Residue substitutions in a 79-residue minibinder against Immunity protein 8 of a polymorphic toxin system

The target was Immunity protein 8 of a polymorphic toxin system, from Eubacteriales; the chain used may be one domain of a longer protein. Immunity proteins of this kind protect a cell from its own toxin.

Target sequence: MESFSVILMEKNKESGLLEKEIENYTITNHGNLIERIYMMHEDEKDLVYVRITTDKDVEDWEFSAILDYYDEDILKDVALSCKEIDETYNPTWEVILAFIPTHEDMQKKLEDLLNKHKHTLDQVYDTIKDKKEEYK

Starting binder sequence: MKKKTDLEKALEIAEELKDEVKEIFSKVKDRSERRPVEFEVKNPDGEDVKVSASRNGAKKLLFKVIINGKLFFVELPIN

Modelled complex:
């Protein structure tokens, strides 16, 4: 198994840029699915924004098919919201999580998100493999 | 002499690549043109740095920077 430290950045409210490190999380599995992660301090709560994507470069027909068949409802137990991100190379979703101050609990929440996402992706890949003619 | 943190190194690498990445993504019309561009460099300290850069909307560039086993996400303005 490959693991690495994924760095949680803070989004600067004035610049809108990701320049400051908040935390690091050791992600054992599927860290390659994270396209971006940051925390935003919003009034009285801290929210973690995660962009998750595919583990492969998809063909044009797959792009549409994956978005059509991906059931975002599978993330409802972990995420406050999930939406598709426009204008990407591979299908990408942005998920909002409530920040958990306990390092180990937040790390586990991220791993749970990634595992659910990967499982769903694999089911979608299998489901769409016969549907190329419908998306040409 | 103060030693740079890995974050400071990641920010510097992104800034050094910004003009090249801006040029690559200045005219994005098709999905294929949104493909992230990859860089593998060795910094002055001899450390291996991997970068994946892409356009993040109309105004920003996103850099995924891997250095010393850490994955940083850096955004810079395109202009």
């Amino acid at each position: 198994m490959e693991s690495f430290s994924v760095i949680l950045m803070e989004k600067n409210k004035e610049s809108g840029l990701l320049e400051k490190e908040i935390e690091n999380y050791t992600i054992t599995n599927h860290g390659n699915l994270i396209e971006r992660i940051y925390m935003m301090h919003e009034d009285e709560k801290d929210l973690v924004y995660v962009r998750i994507t595919t583990d492969k470069d998809v063909e044009d027909w797959e792009f549409s098919a994956i978005l059509d068949y991906y059931d975002e409802d599978i993330l409802k137990d972990v995420a406050l919201s999930c939406k598709e991100i426009d204008e990407t190379y591979n299908p990408t979703w942005e998920v909002i999580l409530a920040f958990i101050p306990t390092h180990e609990d937040m790390q586990k929440k991220l791993e749970d998100l990634l595992n659910k996402h990967k499982h769903t992706l694999d089911q979608v890949y299998d489901t769409i493999k016969d549907k190329k003619e419908e998306y040409k | 002499m103060k030693k740079k943190t890995d974050l400071e190194k990641a920010l510097e690498i992104a800034e050094e690549l910004k003009d090249e990445v801006k040029e690559i993504f200045s005219k994005v019309k098709d999905r294929s043109e949104r493909r992230p561009v990859e860089f593998e460099v060795k910094n002055p300290d001899g450390e291996d740095v991997k970068v994946s850069a892409s356009r993040n909307g109309a105004k920003k560039l996103l850099f995924k920077v891997i250095i010393n086993g850490k994955l940083f996400f850096v955004e810079l303005p395109i202009n």

Every structure described here is a model, and every change in binding is a computed prediction, not a laboratory measurement. Whether any of these designs binds in reality is unknown.

In the starting model, the binder met the target through a loop, two neighboring strands and, more loosely, its first helix. In the loop, binder R31 hydrogen-bonded to the backbone of target V58 and Y89, formed a salt bridge with D60, and lay against D60, F63 and Y89. Nearby, R34 reached the backbone of E87, R35 paired with D57, and P36 rested on Y89. Along strand 4, the backbones of binder G69 and L71 hydrogen-bonded to those of target S5 and I7, while F72 covered I7 and F73 lay over the stretch from I34 to I37. On strand 3, L62 sat against R36, and K64 formed a salt bridge with E35. Each round below altered one or two binder residues in the running best, and the result was compared with that same running best.

The first round tested R34D. In the binder's loop, R34 hydrogen-bonded to the backbone of target E87 and lay along E87, T88 and Y89. The variant ranked worse, so the starting design remained the running best. D34 had no lasting contact with the target, and the binder was modelled in a different placement. A likely reason is charge: the substitution put a negative side chain where a positive one had sat beside the acidic E87.

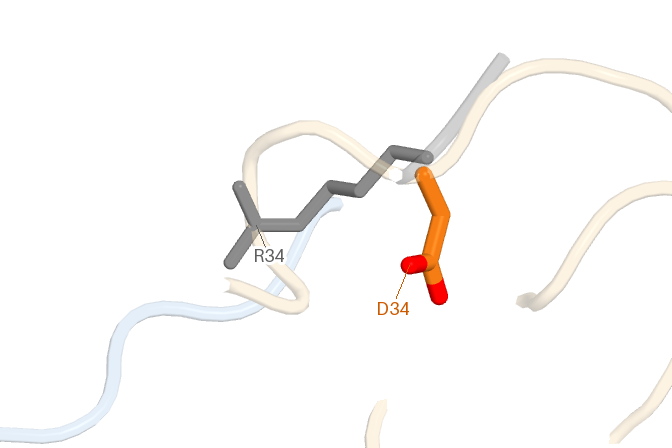
Close-up of R34D, old side chain gray, new one orange and target residues blue, with the old binder laid onto the new pose; no target residue is close enough to be drawn. Each close-up shows one of several predicted models, with close polar atoms joined by dashes; the text counts only contacts that most of the models share.

The next round made the substitution N56D on strand 2, where N56 hydrogen-bonded to target R51. The ranking was about the same, and the running best was kept. D56 formed salt bridges with both R36 and R51. Opposite charges suit each other here, but one favorable polar contact may simply have replaced another.

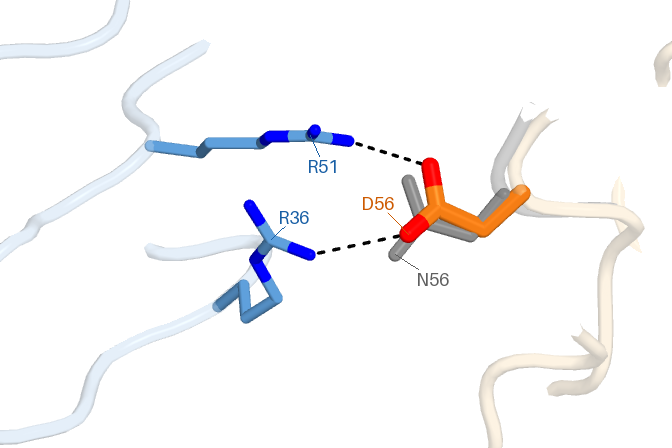
Close-up of N56D, with target residues R36 and R51.

Two substitutions came together in the following round, L7F and E75Q. L7, on the first helix, made only glancing contact with target M9, E19 and E21. E75, on strand 4, lay against L17 and L18 and formed a salt bridge with R36. The pair ranked worse and was not carried forward. F7 rested on M9, while Q75 kept contact with L18 and hydrogen-bonded to R36 and to the backbone of G16. Losing the charge pairing with R36 may have contributed, but this round could not separate the two changes.

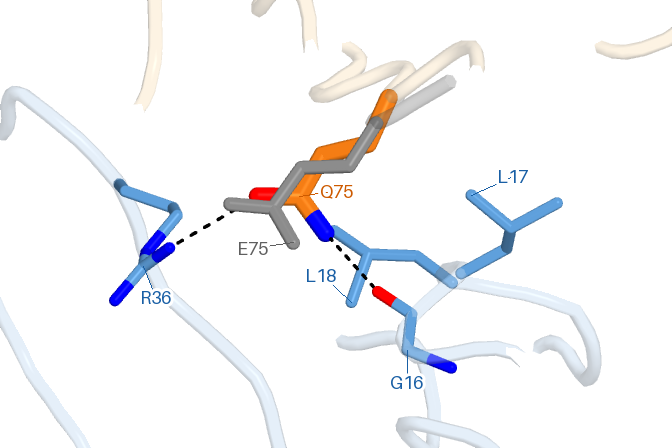
Close-up of E75Q, with target residues G16, L17, L18 and R36.

The fourth round tried I66F on strand 3, at a position with no steady target contact. This variant ranked better and became the running best. F66 lay against target F4, and L11, on the binder's first helix, now rested on E19. The gain probably reflects the larger, aromatic side chain, which offered F4 a nonpolar partner that isoleucine had not supplied.

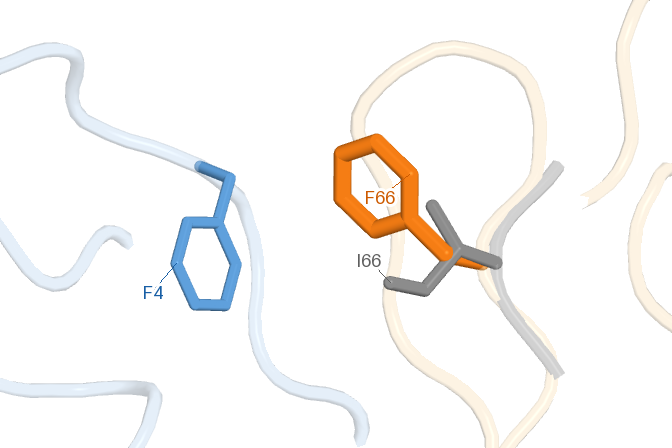
Close-up of I66F, with target residue F4.

N56D was then made again, this time in the design carrying F66. N56 still hydrogen-bonded to target R51. Once more the change left the ranking about where it was, and N56 stayed in the running best. D56 again formed salt bridges with R36 and R51, though the contact between L11 and E19 disappeared. As before, the new charge pairing seems to have been balanced by what was given up.

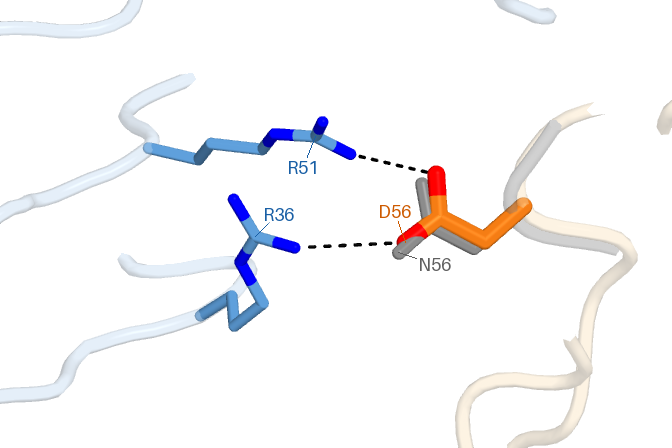
Close-up of N56D in the design carrying F66, with target residues R36 and R51.

L7F was next made alone. In the running best, L7 only grazed target M9, E19, K20 and E21. The variant ranked worse and was set aside. F7 did rest on M9, but L11 lost its contact with E19. The larger ring may fit poorly at this edge of the interface; the contacts do not settle the matter. Since L7F ranked worse without E75Q, it may also account for much of the earlier paired result.

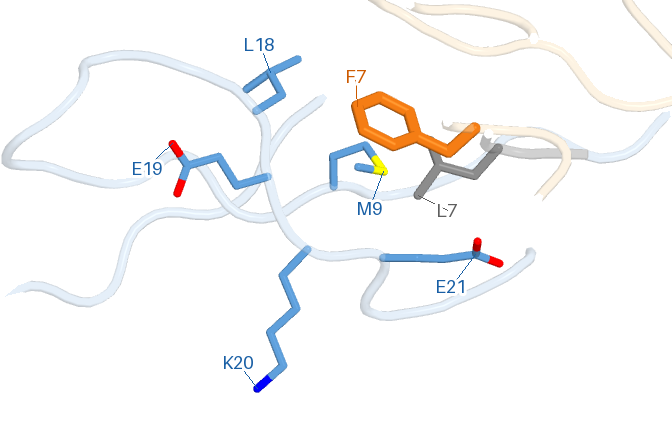
Close-up of L7F, with target residues M9, L18, E19, K20 and E21.

The seventh round combined R31E and K70E. R31 held the backbone of target V58 and Y89, formed a salt bridge with D60, and lay against D60, F63 and Y89. K70, on strand 4, lay against S5 and I7. The double variant ranked far worse, leaving the running best unchanged. The binder was placed differently, with E31 against S5 and E70 without a steady contact. Reversing the charge at position 31 would be expected to set it against D60, a plausible cause, although the share due to K70E is unknown.

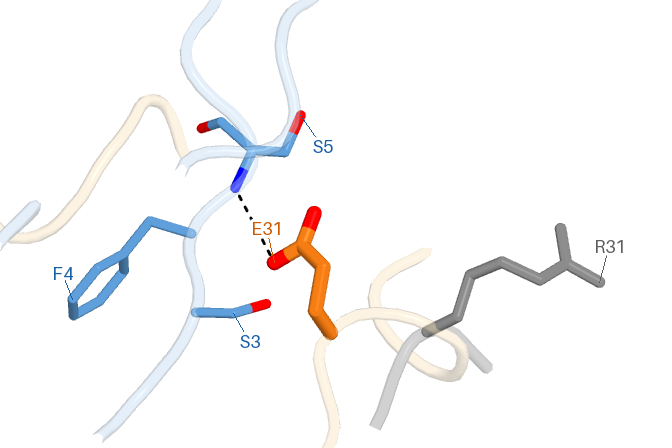
Close-up of R31E, with the old binder laid onto the new pose and target residues S3, F4 and S5.

F73A came next. F73, on strand 4, covered a broad patch of the target: V6, M9, I34, E35, R36 and I37. Without the ring, the design ranked worse, and F73 was retained. A73 touched only R36. K64 also lost both its hydrogen bond to the backbone of I34 and its salt bridge with E35, and L11 left E19, although L7 gained contact with E21. Alanine is probably too small to cover this patch.

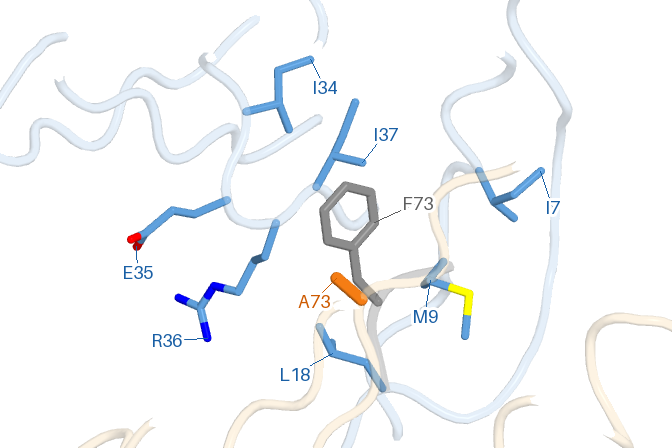
Close-up of F73A, with target residues I7, M9, L18, I34, E35, R36 and I37.

The neighboring residue was changed in the next round, by F72V. F72 lay against target I7. The substitution ranked worse and was not adopted. V72 still rested on I7, but contacts elsewhere thinned: L11 with E19, K70 with S5, and F73 with V6. A smaller side chain offering less nonpolar surface is the likeliest explanation.

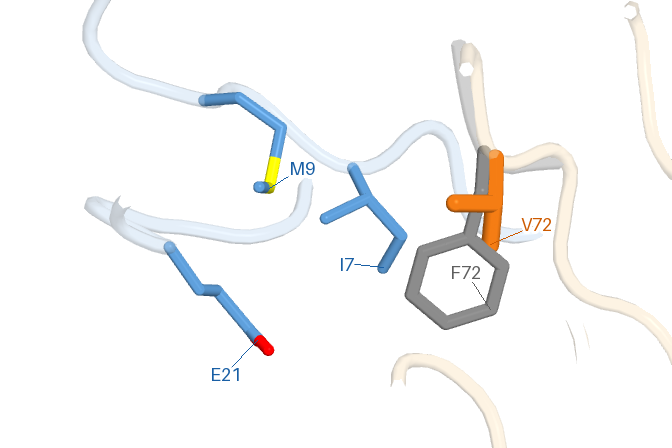
Close-up of F72V, with target residues I7, M9 and E21.

G69D and F73E were then introduced together. G69 joined its backbone to that of target S5, and F73 covered V6, M9 and the stretch from I34 to I37. The pair ranked far worse, and the running best stood. The model could not place this variant reliably, so its contacts cannot be read. A charged, nonaromatic residue in place of F73 would be expected to suit the nonpolar part of that patch badly, but the effect of G69D was not isolated.

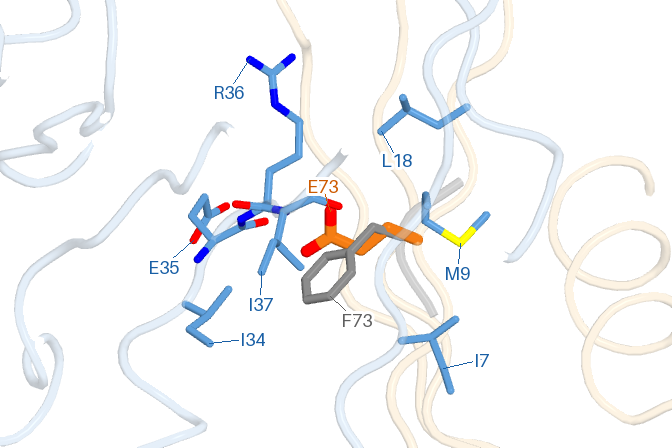
Close-up of F73E, with the variant laid onto the earlier design's pose and target residues I7, M9, L18, I34, E35, R36 and I37.

Position 72 was revisited with F72H, again replacing the phenylalanine that lay against target I7. The result ranked far worse, and F72 was kept. H72 still touched I7, while L11 lost E19. Histidine keeps an aromatic ring but is more polar, which probably suits a nonpolar neighbor such as I7 less well.

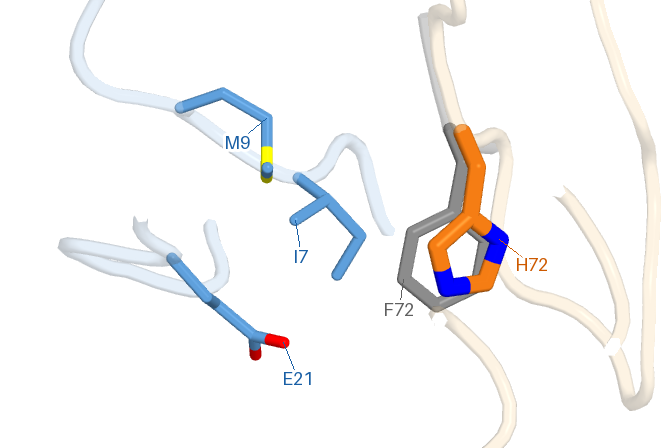
Close-up of F72H, with target residues I7, M9 and E21.

S32L followed, in the binder loop between R31 and R34, where S32 brushed against target Y89. The variant ranked far worse and was dropped. The binder shifted to another placement, in which L32 lay against S3, F4 and T26. New nonpolar contact did not make up for the change; a larger, greasy side chain may be poorly tolerated in this loop, though the contacts do not prove it.

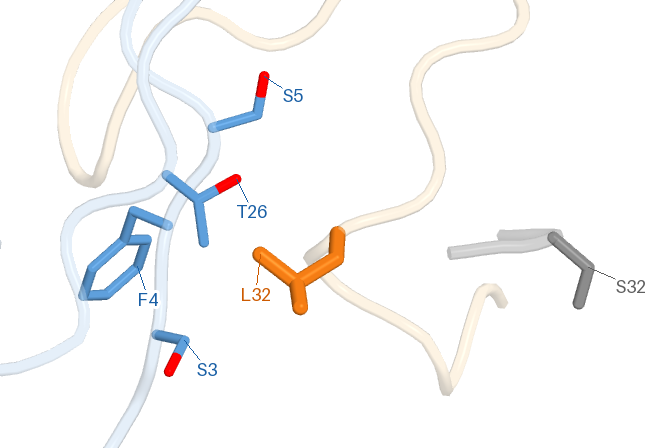
Close-up of S32L, with the old binder laid onto the new pose and target residues S3, F4, S5 and T26.

The thirteenth round paired N56D with K60F. N56 hydrogen-bonded to target R51. K60, on strand 3, hydrogen-bonded to the backbone of G16 and lay against L17, but its positive charge sat close to that of K11. The double variant ranked better and became the running best. D56 formed salt bridges with R36 and R51, and F60 lay against S15, G16 and L17. N56D alone had twice changed little, so K60F probably supplied most of the gain, perhaps by removing the like charge near K11 and adding nonpolar surface beside L17. K60F was not tested alone, so a joint effect remains possible.

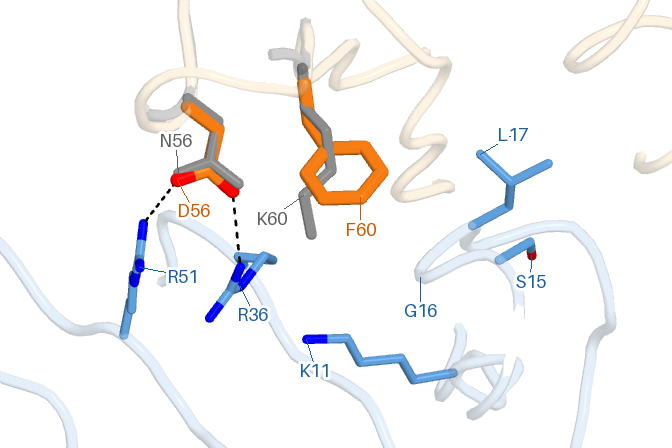
Close-up of K60F and N56D, with target residues K11, S15, G16, L17, R36 and R51.

E75L was made in this new background. E75 lay against target L18, shared a backbone hydrogen bond with it, and formed a salt bridge with R36. The ranking hardly moved, and E75 was kept. L75 still lay against L18 but no longer paired with R36. Elsewhere, L7 gained M9, R34 gained a salt bridge with E87, and D56 lay against R36, while L11 lost E19 and F73 lost V6. Leucine's nonpolar surface may have offset the lost charge pairing.

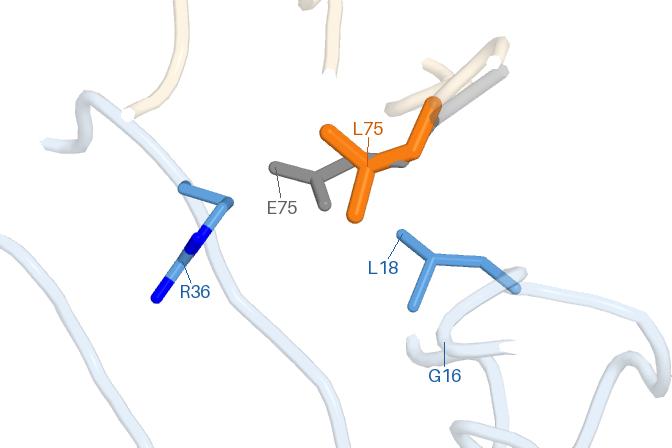
Close-up of E75L, with target residues G16, L18 and R36.

The next substitution was L62I, on strand 3, where L62 lay against target R36. Despite the similar chemistry of the two residues, the variant ranked far worse, and L62 stayed. I62 only skimmed E35, R36 and R51. L11, F60 and F73 lost contacts with E19, L17 and V6, respectively, while L7 gained M9 and E75 gained a salt bridge with K11. Size and polarity barely differ, so the contacts do not fully explain so large a drop; the branched shape may matter.

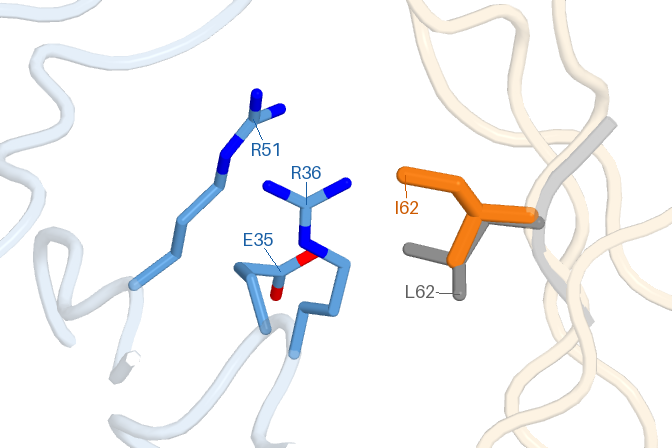
Close-up of L62I, with target residues E35, R36 and R51.

R31S and P77R were tested together. R31 held the backbone of target V58 and Y89, paired with D60, and lay against D60, F63 and Y89; P77, on strand 4, rested on L17. The pair ranked worse and was not carried forward. S31 only grazed E87, T88 and Y89, and R77 touched S15 and L17 lightly. R34 also lost its packing against E87, T88 and Y89, while D30 moved close to the like-charged E87. Serine is too short and uncharged to replace arginine's pairing with D60, a probable factor, but the effect of P77R was not separated.

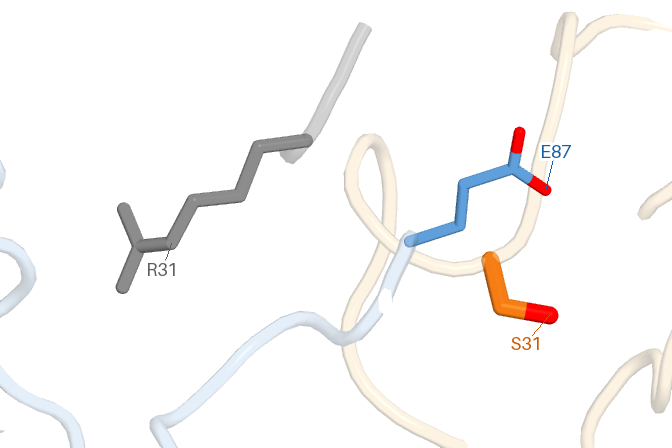
Close-up of R31S, with the old binder laid onto the new pose and target residue E87.

G69R placed a long, charged side chain at the glycine whose backbone hydrogen-bonded to that of target S5. The ranking came out level, and G69 remained. R69 kept the backbone bond, formed a salt bridge with E2, and hydrogen-bonded to the backbone of S3. The contacts do not show why these additions brought no predicted gain.

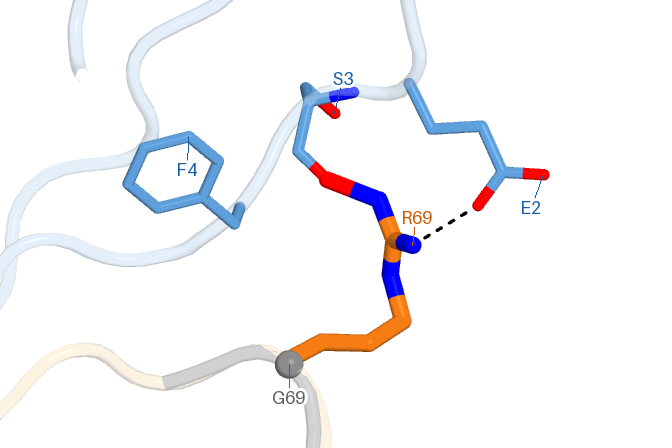
Close-up of G69R, with target residues E2, S3 and F4.

In the eighteenth round, F66Y and F73M were combined. F66 lay against target F4, and F73 covered V6, I34, E35, R36 and I37. The double variant ranked far worse, and the running best was retained. Y66 had no steady contact, and M73 kept E35, R36 and I37 but lost V6 and I34. L11 also lost E19, and E75 lost its backbone bond with L18. The added polarity of tyrosine and the missing ring at position 73 may both have counted, but neither was isolated.

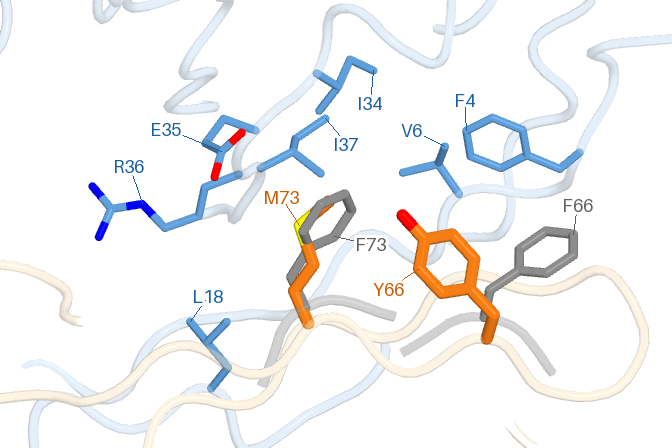
Close-up of F73M and F66Y, with target residues F4, V6, L18, I34, E35, R36 and I37.

With the rounds complete, the best design was the one reached in the thirteenth, which differed from the start by I66F, N56D and K60F. It ranked far better than the starting design, and its interface was modelled with confidence.

Final binder sequence: MKKKTDLEKALEIAEELKDEVKEIFSKVKDRSERRPVEFEVKNPDGEDVKVSASRDGAKFLLFKVFINGKLFFVELPIN

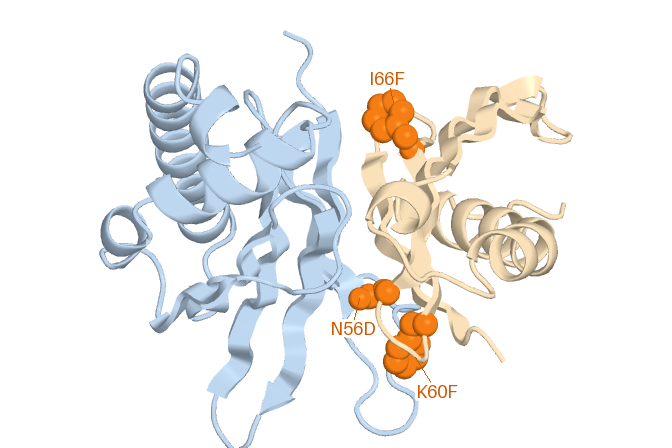
The whole final complex, target pale blue and binder pale orange, with the side chains that differ from the start shown as orange spheres.

Taken together, the predictions favor a binder that sets nonpolar side chains along the target's strands and positive ones against its acidic loops. Phenylalanine at position 72, facing I7, was favored over both valine and histidine. At position 73, phenylalanine covered V6 and the stretch from I34 to I37 better than alanine; glutamate and methionine also did badly there, but only in pairs. Phenylalanine at position 66, against F4, was favored over isoleucine, while tyrosine remains unresolved. Phenylalanine at position 60, against L17, is probably better than a lysine close to K11. Leucine was strongly preferred to isoleucine at position 62, beside R36.

In the loop, arginine at position 34 suited the region around E87 better than aspartate. Arginine at position 31, paired with D60, also looks valuable, though it was changed only alongside other residues. Position 32 favored serine over leucine. Some positions were more forgiving: 56 took asparagine or aspartate facing R36 and R51, 69 took glycine or arginine, and 75 took glutamate or leucine. The predictions advise against negative charge near E87, loss of the ring at position 73, polar or smaller replacements at position 72, and a bulkier residue at position 7. They also suggest that an added contact is not enough by itself, since several variants gained one without ranking better.